# Fitting a nanobody to Group-specific protein

How does a binder cover a surface that mixes oily side chains with acidic ones? Nonpolar groups favor burial, while carboxylates need water or a polar partner. This largely helical site on Group-specific protein presents both. All structures and outcomes here are computed predictions, untested by experiment.

Target sequence: MAKIKVYQAKEENMETVKNIIDVEEQNPTAENLQSLYACVLDTEDMALPESYIEEDILIDSIEVMVNASQSKVRDLGAYDVIEVQNKGKKTQILLLADEEYEIIEG

Starting nanobody: QVQLQESGGGLVQPGGSLRLSCAASGFDFSRSIMSWVRQAPGEGREWVSSIIPIPDFTYYADSVKGRFTIARDNVKNTLYLLMDSLKSDDTAVYYCARATHRSKYASWGQGTQVTVSS

Predicted starting complex, target first:
Amino acid sequence: MAKIKVYQAKEENMETVKNIIDVEEQNPTAENLQSLYACVLDTEDMALPESYIEEDILIDSIEVMVNASQSKVRDLGAYDVIEVQNKGKKTQILLLADEEYEIIEG
Amino acid sequence: QVQLQESGGGLVQPGGSLRLSCAASGFDFSRSIMSWVRQAPGEGREWVSSIIPIPDFTYYADSVKGRFTIARDNVKNTLYLLMDSLKSDDTAVYYCARATHRSKYASWGQGTQVTVSS
Repeated sequence: MAKIKVYQAKEENMETVKNIIDVEEQNPTAENLQSLYACVLDTEDMALPESYIEEDILIDSIEVMVNASQSKVRDLGAYDVIEVQNKGKKTQILLLADEEYEIIEG
Repeated sequence: QVQLQESGGGLVQPGGSLRLSCAASGFDFSRSIMSWVRQAPGEGREWVSSIIPIPDFTYYADSVKGRFTIARDNVKNTLYLLMDSLKSDDTAVYYCARATHRSKYASWGQGTQVTVSS
């Protein structure tokens, strides 16, 4: 079973987050996620086929979930962070401009 | 090659019901995001509902919540839209679509007309 969280930068912090990622070329830290972002999706345990974790179908499915949520800051997009926890392993996906993304180990 | 074919549209009175079907082939249906999108005369496309494969969770536009149900049969590779309590505002061509991220659709059916009129 997996847990999914999605973080979106609060509107007032978006320029700060862009500077961290685009100018300083750093990944958001756990402190950044706590202070600069809102957690807009926090699922309970769900059945997640392991073959989906590093595939576009995961991101596309999460887009449907976030965009339908009343808790979203905005539609899923660049600078958002998707966190997948499965069997004690955490994987973070940083969404980037032009429909790119980066997988963050850590 | 990807094929999507909708059926089941027609003319119904307000308050009536319809079931739309979409026969799918040429891709891994059970691992795909499938959506219904509609287009009323003179308007742009409007997302209606999606079903995602993680697990089969369903999502609906506010305008159809509680009245429409999306479902799929992975044995028959068929997507359904069960429409109840139809209103005149539901009049549109309904398309079955295989979705990708960012509200893009990789493949479309030809559409089936639903007309709600007294």

Numbering is sequential along each chain and follows no antibody scheme. Each candidate is made from, and compared with, the working design, the best so far.

## CDR2 and CDR3 along the target helix

Binder Tyr59 rests against target Val64, Met65 and Ala68. Is predicted binding preserved, improved or reduced following Y59V? It is improved, and the change is kept. Valine touches only Ala68, while binder Phe57 gains contact with target Met65, perhaps because the smaller residue leaves it room.

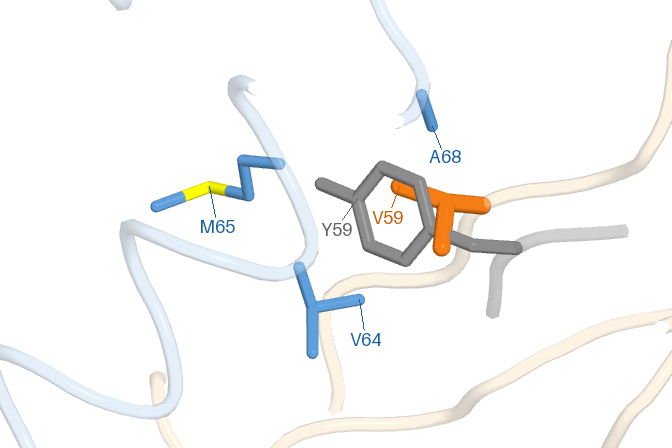
Y59V beside target Val64, Met65 and Ala68, with the old side chain gray, the new one orange and target residues blue. Dashes in these pictures mark polar contacts in a single prediction; the discussion ignores those that don't recur across predictions.

Binder Arg102 lies against target Glu63 and shares a backbone hydrogen bond with it. Is R102K expected to enhance or reduce affinity? Neither, so arginine stays. Lysine retains that bond and touches target Glu99, suggesting that either long, positive side chain suits these acidic surroundings.

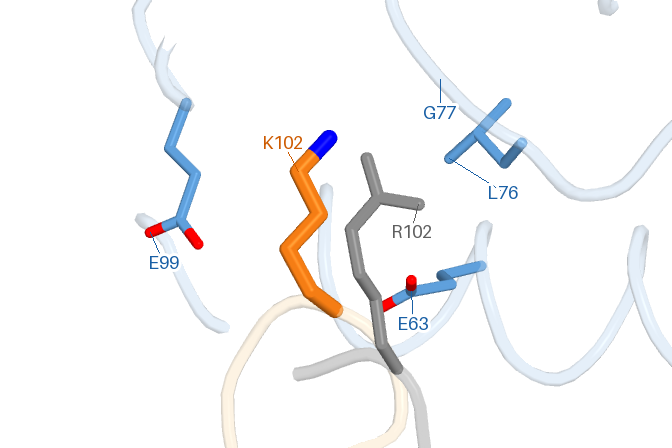
R102K near target Glu63 and Glu99.

## Around the nonpolar patch

Binder Pro53 touches target Tyr52 and Ile57, with a backbone hydrogen bond to the tyrosine. How does P53Y fare against the working design? It fares far worse in prediction, with no reliable binding pose. Tyrosine may be too bulky, or the loop may need proline's rigidity.

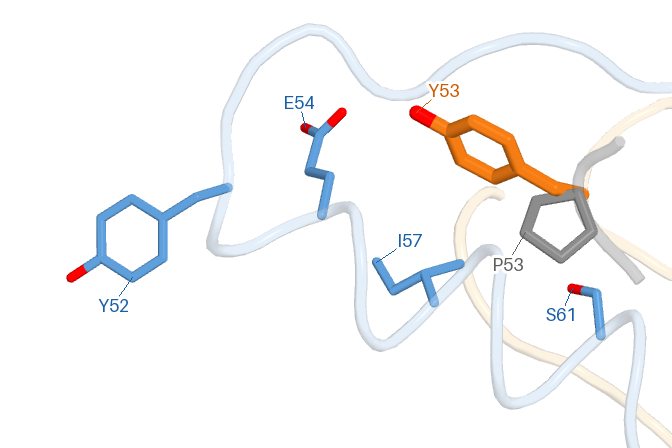
P53Y near target Tyr52, Ile57 and Ser61.

Binder Ile54 nestles among target Met46, Leu48, Tyr52, Leu58 and Ser61, while binder Val59 meets target Ala68. Does I54V/V59A help or hurt predicted binding? It hurts, and the nanobody's placement becomes uncertain. Both changes trim nonpolar surface, a plausible cost, but neither can be blamed individually.

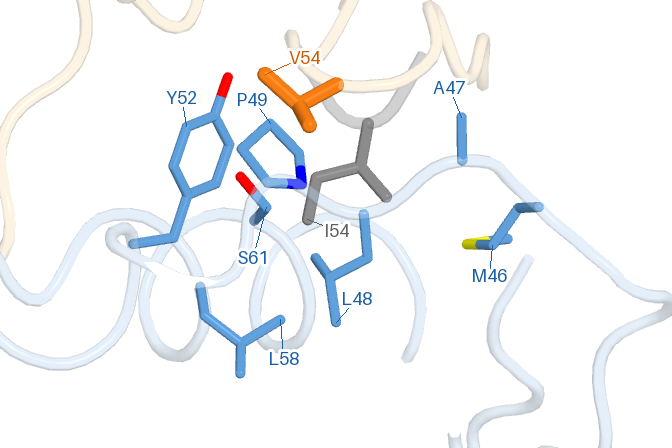
I54V laid onto the earlier design's pose, near target Met46, Leu48 and Tyr52.

With binder Ile54 still in that patch, is modelled binding preserved, improved or reduced by I54L? It is preserved, and isoleucine stays. Leucine reaches only target Tyr52 and Ser61, but its similar size and oily character may be enough.

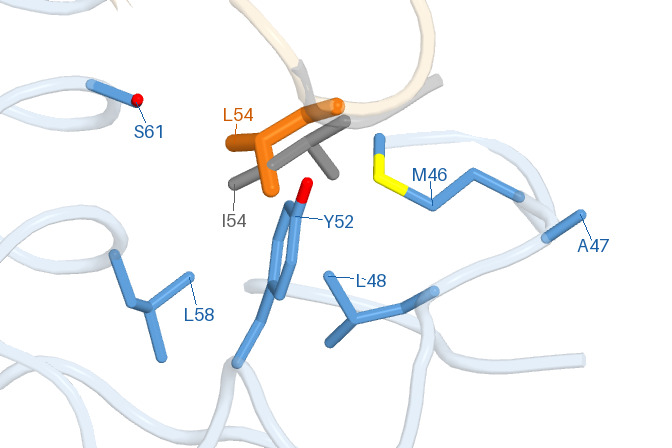
I54L among target Met46, Leu48, Tyr52 and Ser61.

Binder Ile33 sits against target Ile57, Asp60, Ser61 and Val64, and binder Pro53 against target Tyr52 and Ile57. Is I33W/P53E expected to raise or lower affinity? It is expected to lower it sharply, and no dependable pose emerges. Tryptophan could crowd the helix, and glutamate could put charge against nonpolar surface; their effects are not separated.

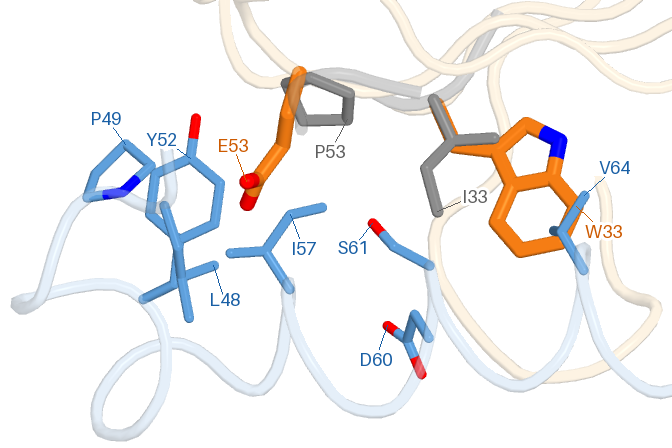
I33W/P53E laid onto the earlier design's pose, near target Tyr52, Ile57, Asp60 and Val64.

## The helix face and its margins

Binder Ser50 only grazes target Val64. How does S50V compare with the working design? It is predicted to fare about equally, so serine remains. Valine makes fuller contact with Val64, and binder His101 gains a hydrogen bond to target Asp60, yet these additions bring no evident benefit.

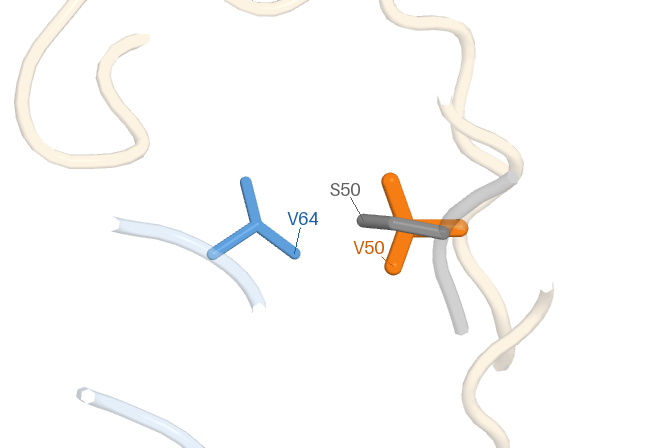
S50V beside target Val64.

Binder Ile52 covers target Ser61, Val64 and Met65, while binder Arg102 meets target Glu63. Does I52L/R102I help or hurt? It hurts predicted binding and leaves the pose unsettled. Losing a positive charge near acidic residues is a possible cause, though this pair alone cannot establish it.

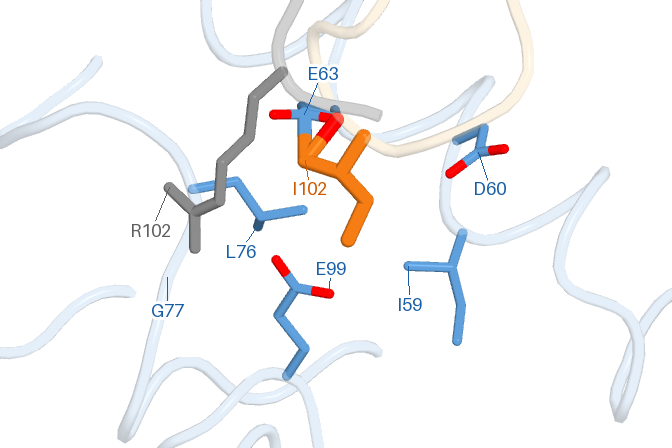
R102I near target Asp60, Glu63 and Glu99.

Binder Pro55 leans on target Met46. Does P55A preserve, improve or reduce predicted binding? It improves it, and alanine joins the working design. Ala55 merely brushes target Met46 and Ala47, and binder Trp47 loses contact with target Ala68. The contacts do not explain the gain.

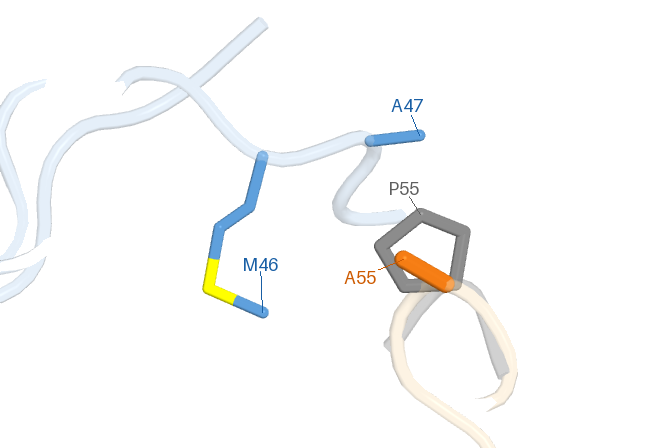
P55A beside target Met46 and Ala47.

## The acidic rim and the surface beside it

Binder Arg31 touches target Tyr52 and forms a salt bridge with target Glu55. Binder His101 has a backbone hydrogen bond to target Asp60 and a hydrogen bond to target Glu99. Is R31V/H101R expected to enhance or reduce affinity? A large reduction is expected. Arg101 pairs with target Asp56, but Val31 only skims target Ser51 and Ile57. Binder Ile33 and Pro53 both lose Ile57, and binder Ser103 loses its backbone bond to target Glu63. The new salt bridge apparently cannot offset this wider loosening.

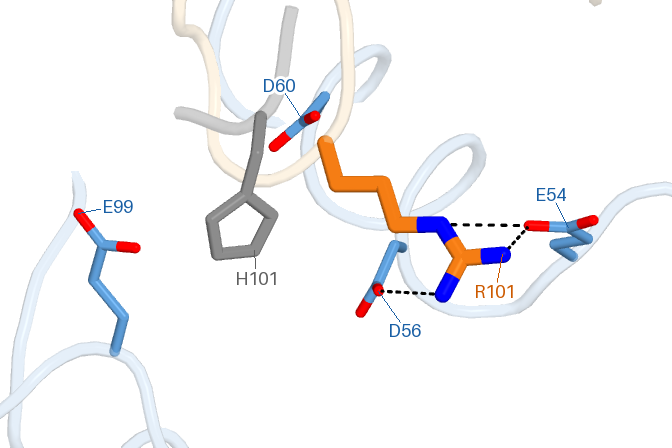
H101R near target Asp56, Asp60 and Glu99.

Binder Ile54 still occupies the patch around target Met46, Leu48 and Leu58. How does I54D fare against the working design? It fares far worse in prediction, with no trustworthy pose. Burying a carboxylate among these oily groups would probably strip away its water with little in return.

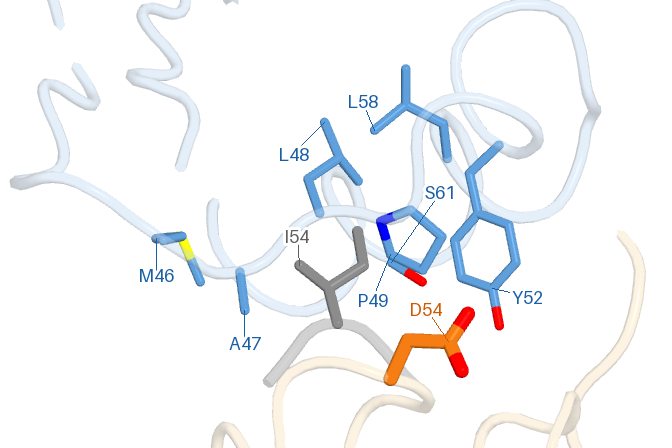
I54D laid onto the earlier design's pose, near target Met46, Leu48, Tyr52 and Leu58.

Binder Ile52 contacts target Ser61, Val64 and Met65. Does I52L alone help or hurt modelled binding? Neither, and isoleucine stays. Leucine keeps the same partners while nearby contacts shuffle. This points to R102I as the likelier problem in the earlier pair, although the working design has since acquired Ala55.

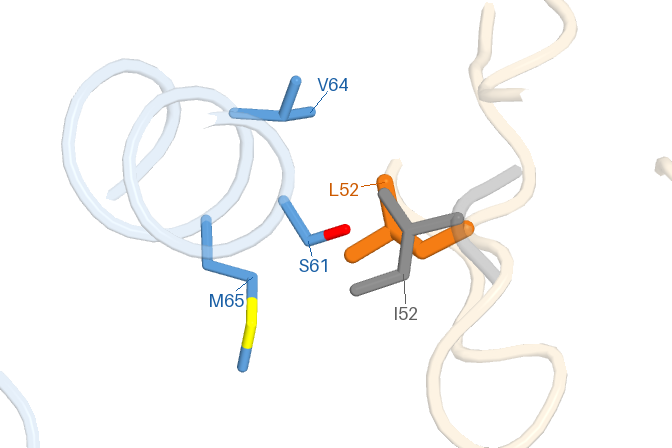
I52L beside target Ser61, Val64 and Met65.

## Across the CDR loops

Binder Ile52 holds those same contacts, while binder Ala99 has no steady partner. Is predicted binding preserved, improved or reduced following I52V/A99Y? It is improved, and both changes carry forward. Val52 gives up target Met65, while Tyr99 hydrogen-bonds to target Glu63 and lies against target Val64. Among other shifts, binder Arg102 gains a salt bridge to target Glu99. Tyrosine's ring and hydroxyl plausibly suit this mixed surface, but its contribution is not isolated.

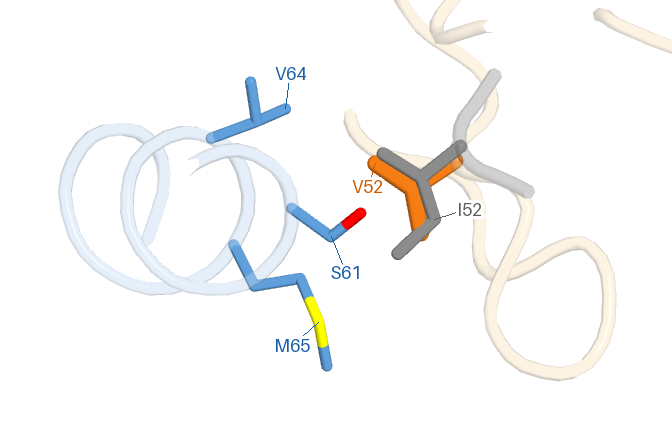
I52V beside target Ser61, Val64 and Met65.

Binder Ile54 now touches target Met46, Leu48, Leu58 and Ser61. Is I54T expected to strengthen or weaken binding? It is expected to weaken it greatly. Threonine touches only target Pro49, and binder Ile33, Val52 and Ala55 also lose contacts. A smaller, more polar side chain seems unable to anchor the loop in this patch.

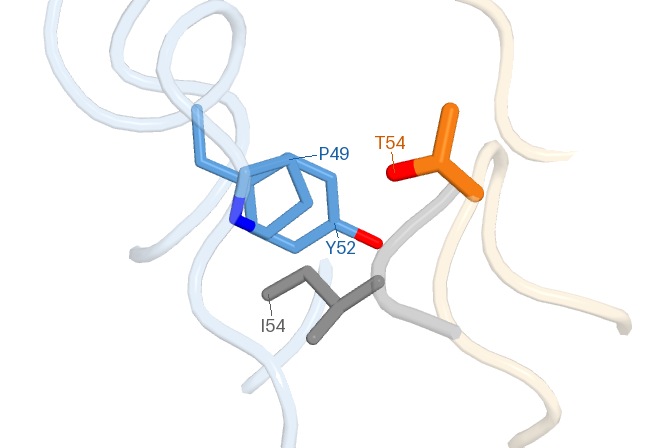
I54T near target Pro49 and Tyr52, with the old binder laid onto the new pose.

Binder Ser30 grazes target Tyr52, binder Val52 meets target Ser61 and Val64, and binder His101 hydrogen-bonds to target Glu99. How does S30P/V52I/H101R fare against the working design? It fares better in prediction, and all three changes are kept. Pro30 remains marginal, and Ile52 recovers target Met65. Arg101 lies along target Ile59, Asp60 and Glu63, making a salt bridge and a backbone hydrogen bond with Asp60. Binder Arg102 gains a salt bridge to target Asp56, while binder Arg31 loses its bridge to target Glu55.

Better charge pairing and packing may both contribute. H101R also appeared in a much poorer candidate, so that setback may reflect R31V or the different surrounding residues.

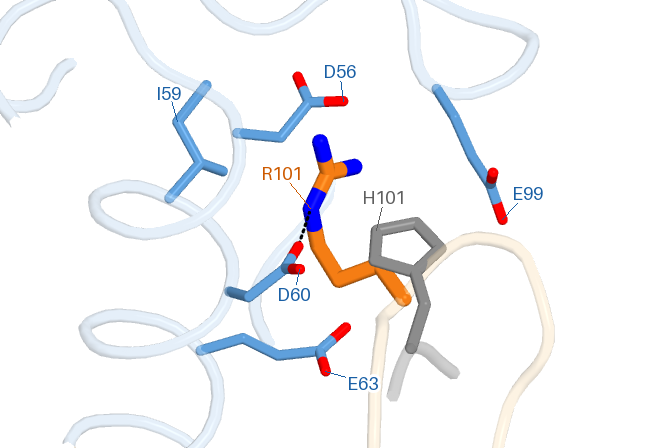
H101R near target Asp56, Ile59, Asp60 and Glu63.

Binder Arg31 touches target Tyr52, binder Ile33 meets target Ile57, Asp60, Ser61 and Val64, and binder Ser50 just reaches that valine. Does R31M/I33Y/S50L help or hurt predicted binding? It hurts badly, leaving no convincing pose. Crowding by tyrosine, extra bulk from leucine and the lost positive charge are all possible causes.

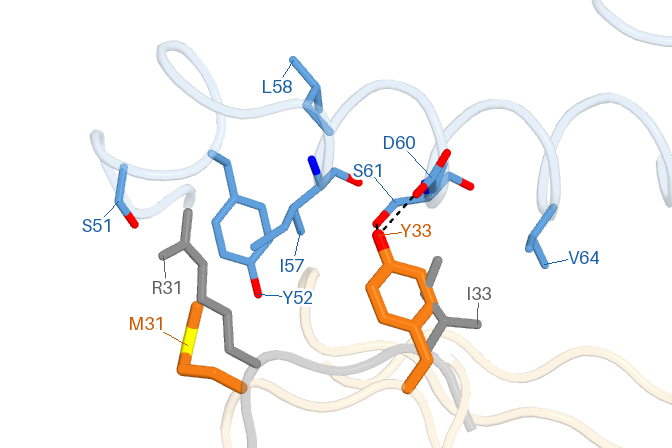
R31M/I33Y near target Tyr52, Ile57, Asp60 and Val64.

## What this surface asks of a binder

The best design overall carries S30P/P55A/Y59V/A99Y/H101R. It is predicted to bind far better than the start, with a confidently modelled interface.

Final nanobody: QVQLQESGGGLVQPGGSLRLSCAASGFDFPRSIMSWVRQAPGEGREWVSSIIPIADFTVYADSVKGRFTIARDNVKNTLYLLMDSLKSDDTAVYYCARYTRRSKYASWGQGTQVTVSS

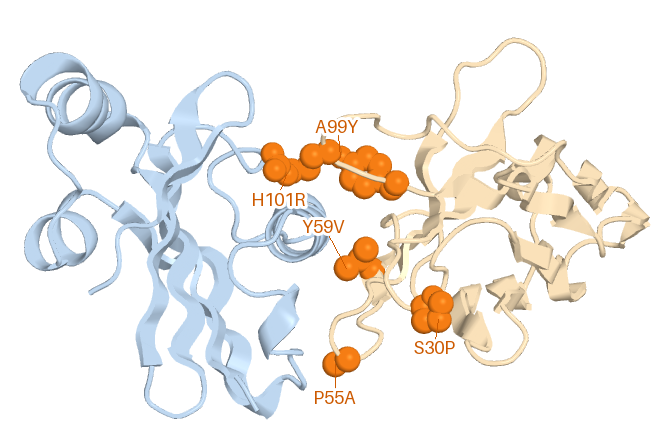
The whole final complex, with the target pale blue, the binder pale orange and side chains that differ from the start as orange spheres.

The predictions favor a nonpolar center of moderately sized side chains. Binder Ile33, Ile52 and Pro53 cover the helix face from target Ile57 to Met65, while binder Ile54 and Phe57 reach toward target Met46. Binder position 54 does best with isoleucine or leucine, and either also serves at 52. At the binder's edge, valine is preferred to tyrosine at 59, and alanine to proline at 55.

Around this center, they favor polar and positive partners for the acids. Binder Tyr99, Arg101, Arg102 and Lys104 meet target Glu63, Asp60, Asp56 and Glu99, respectively, while binder Arg31 rests on target Tyr52.

In the binder, the predictions argue against aspartate or threonine at 54 and tyrosine at 53. Aromatic residues at 33 and uncharged replacements for Arg31 or Arg102 also look risky, although these appear only alongside other changes.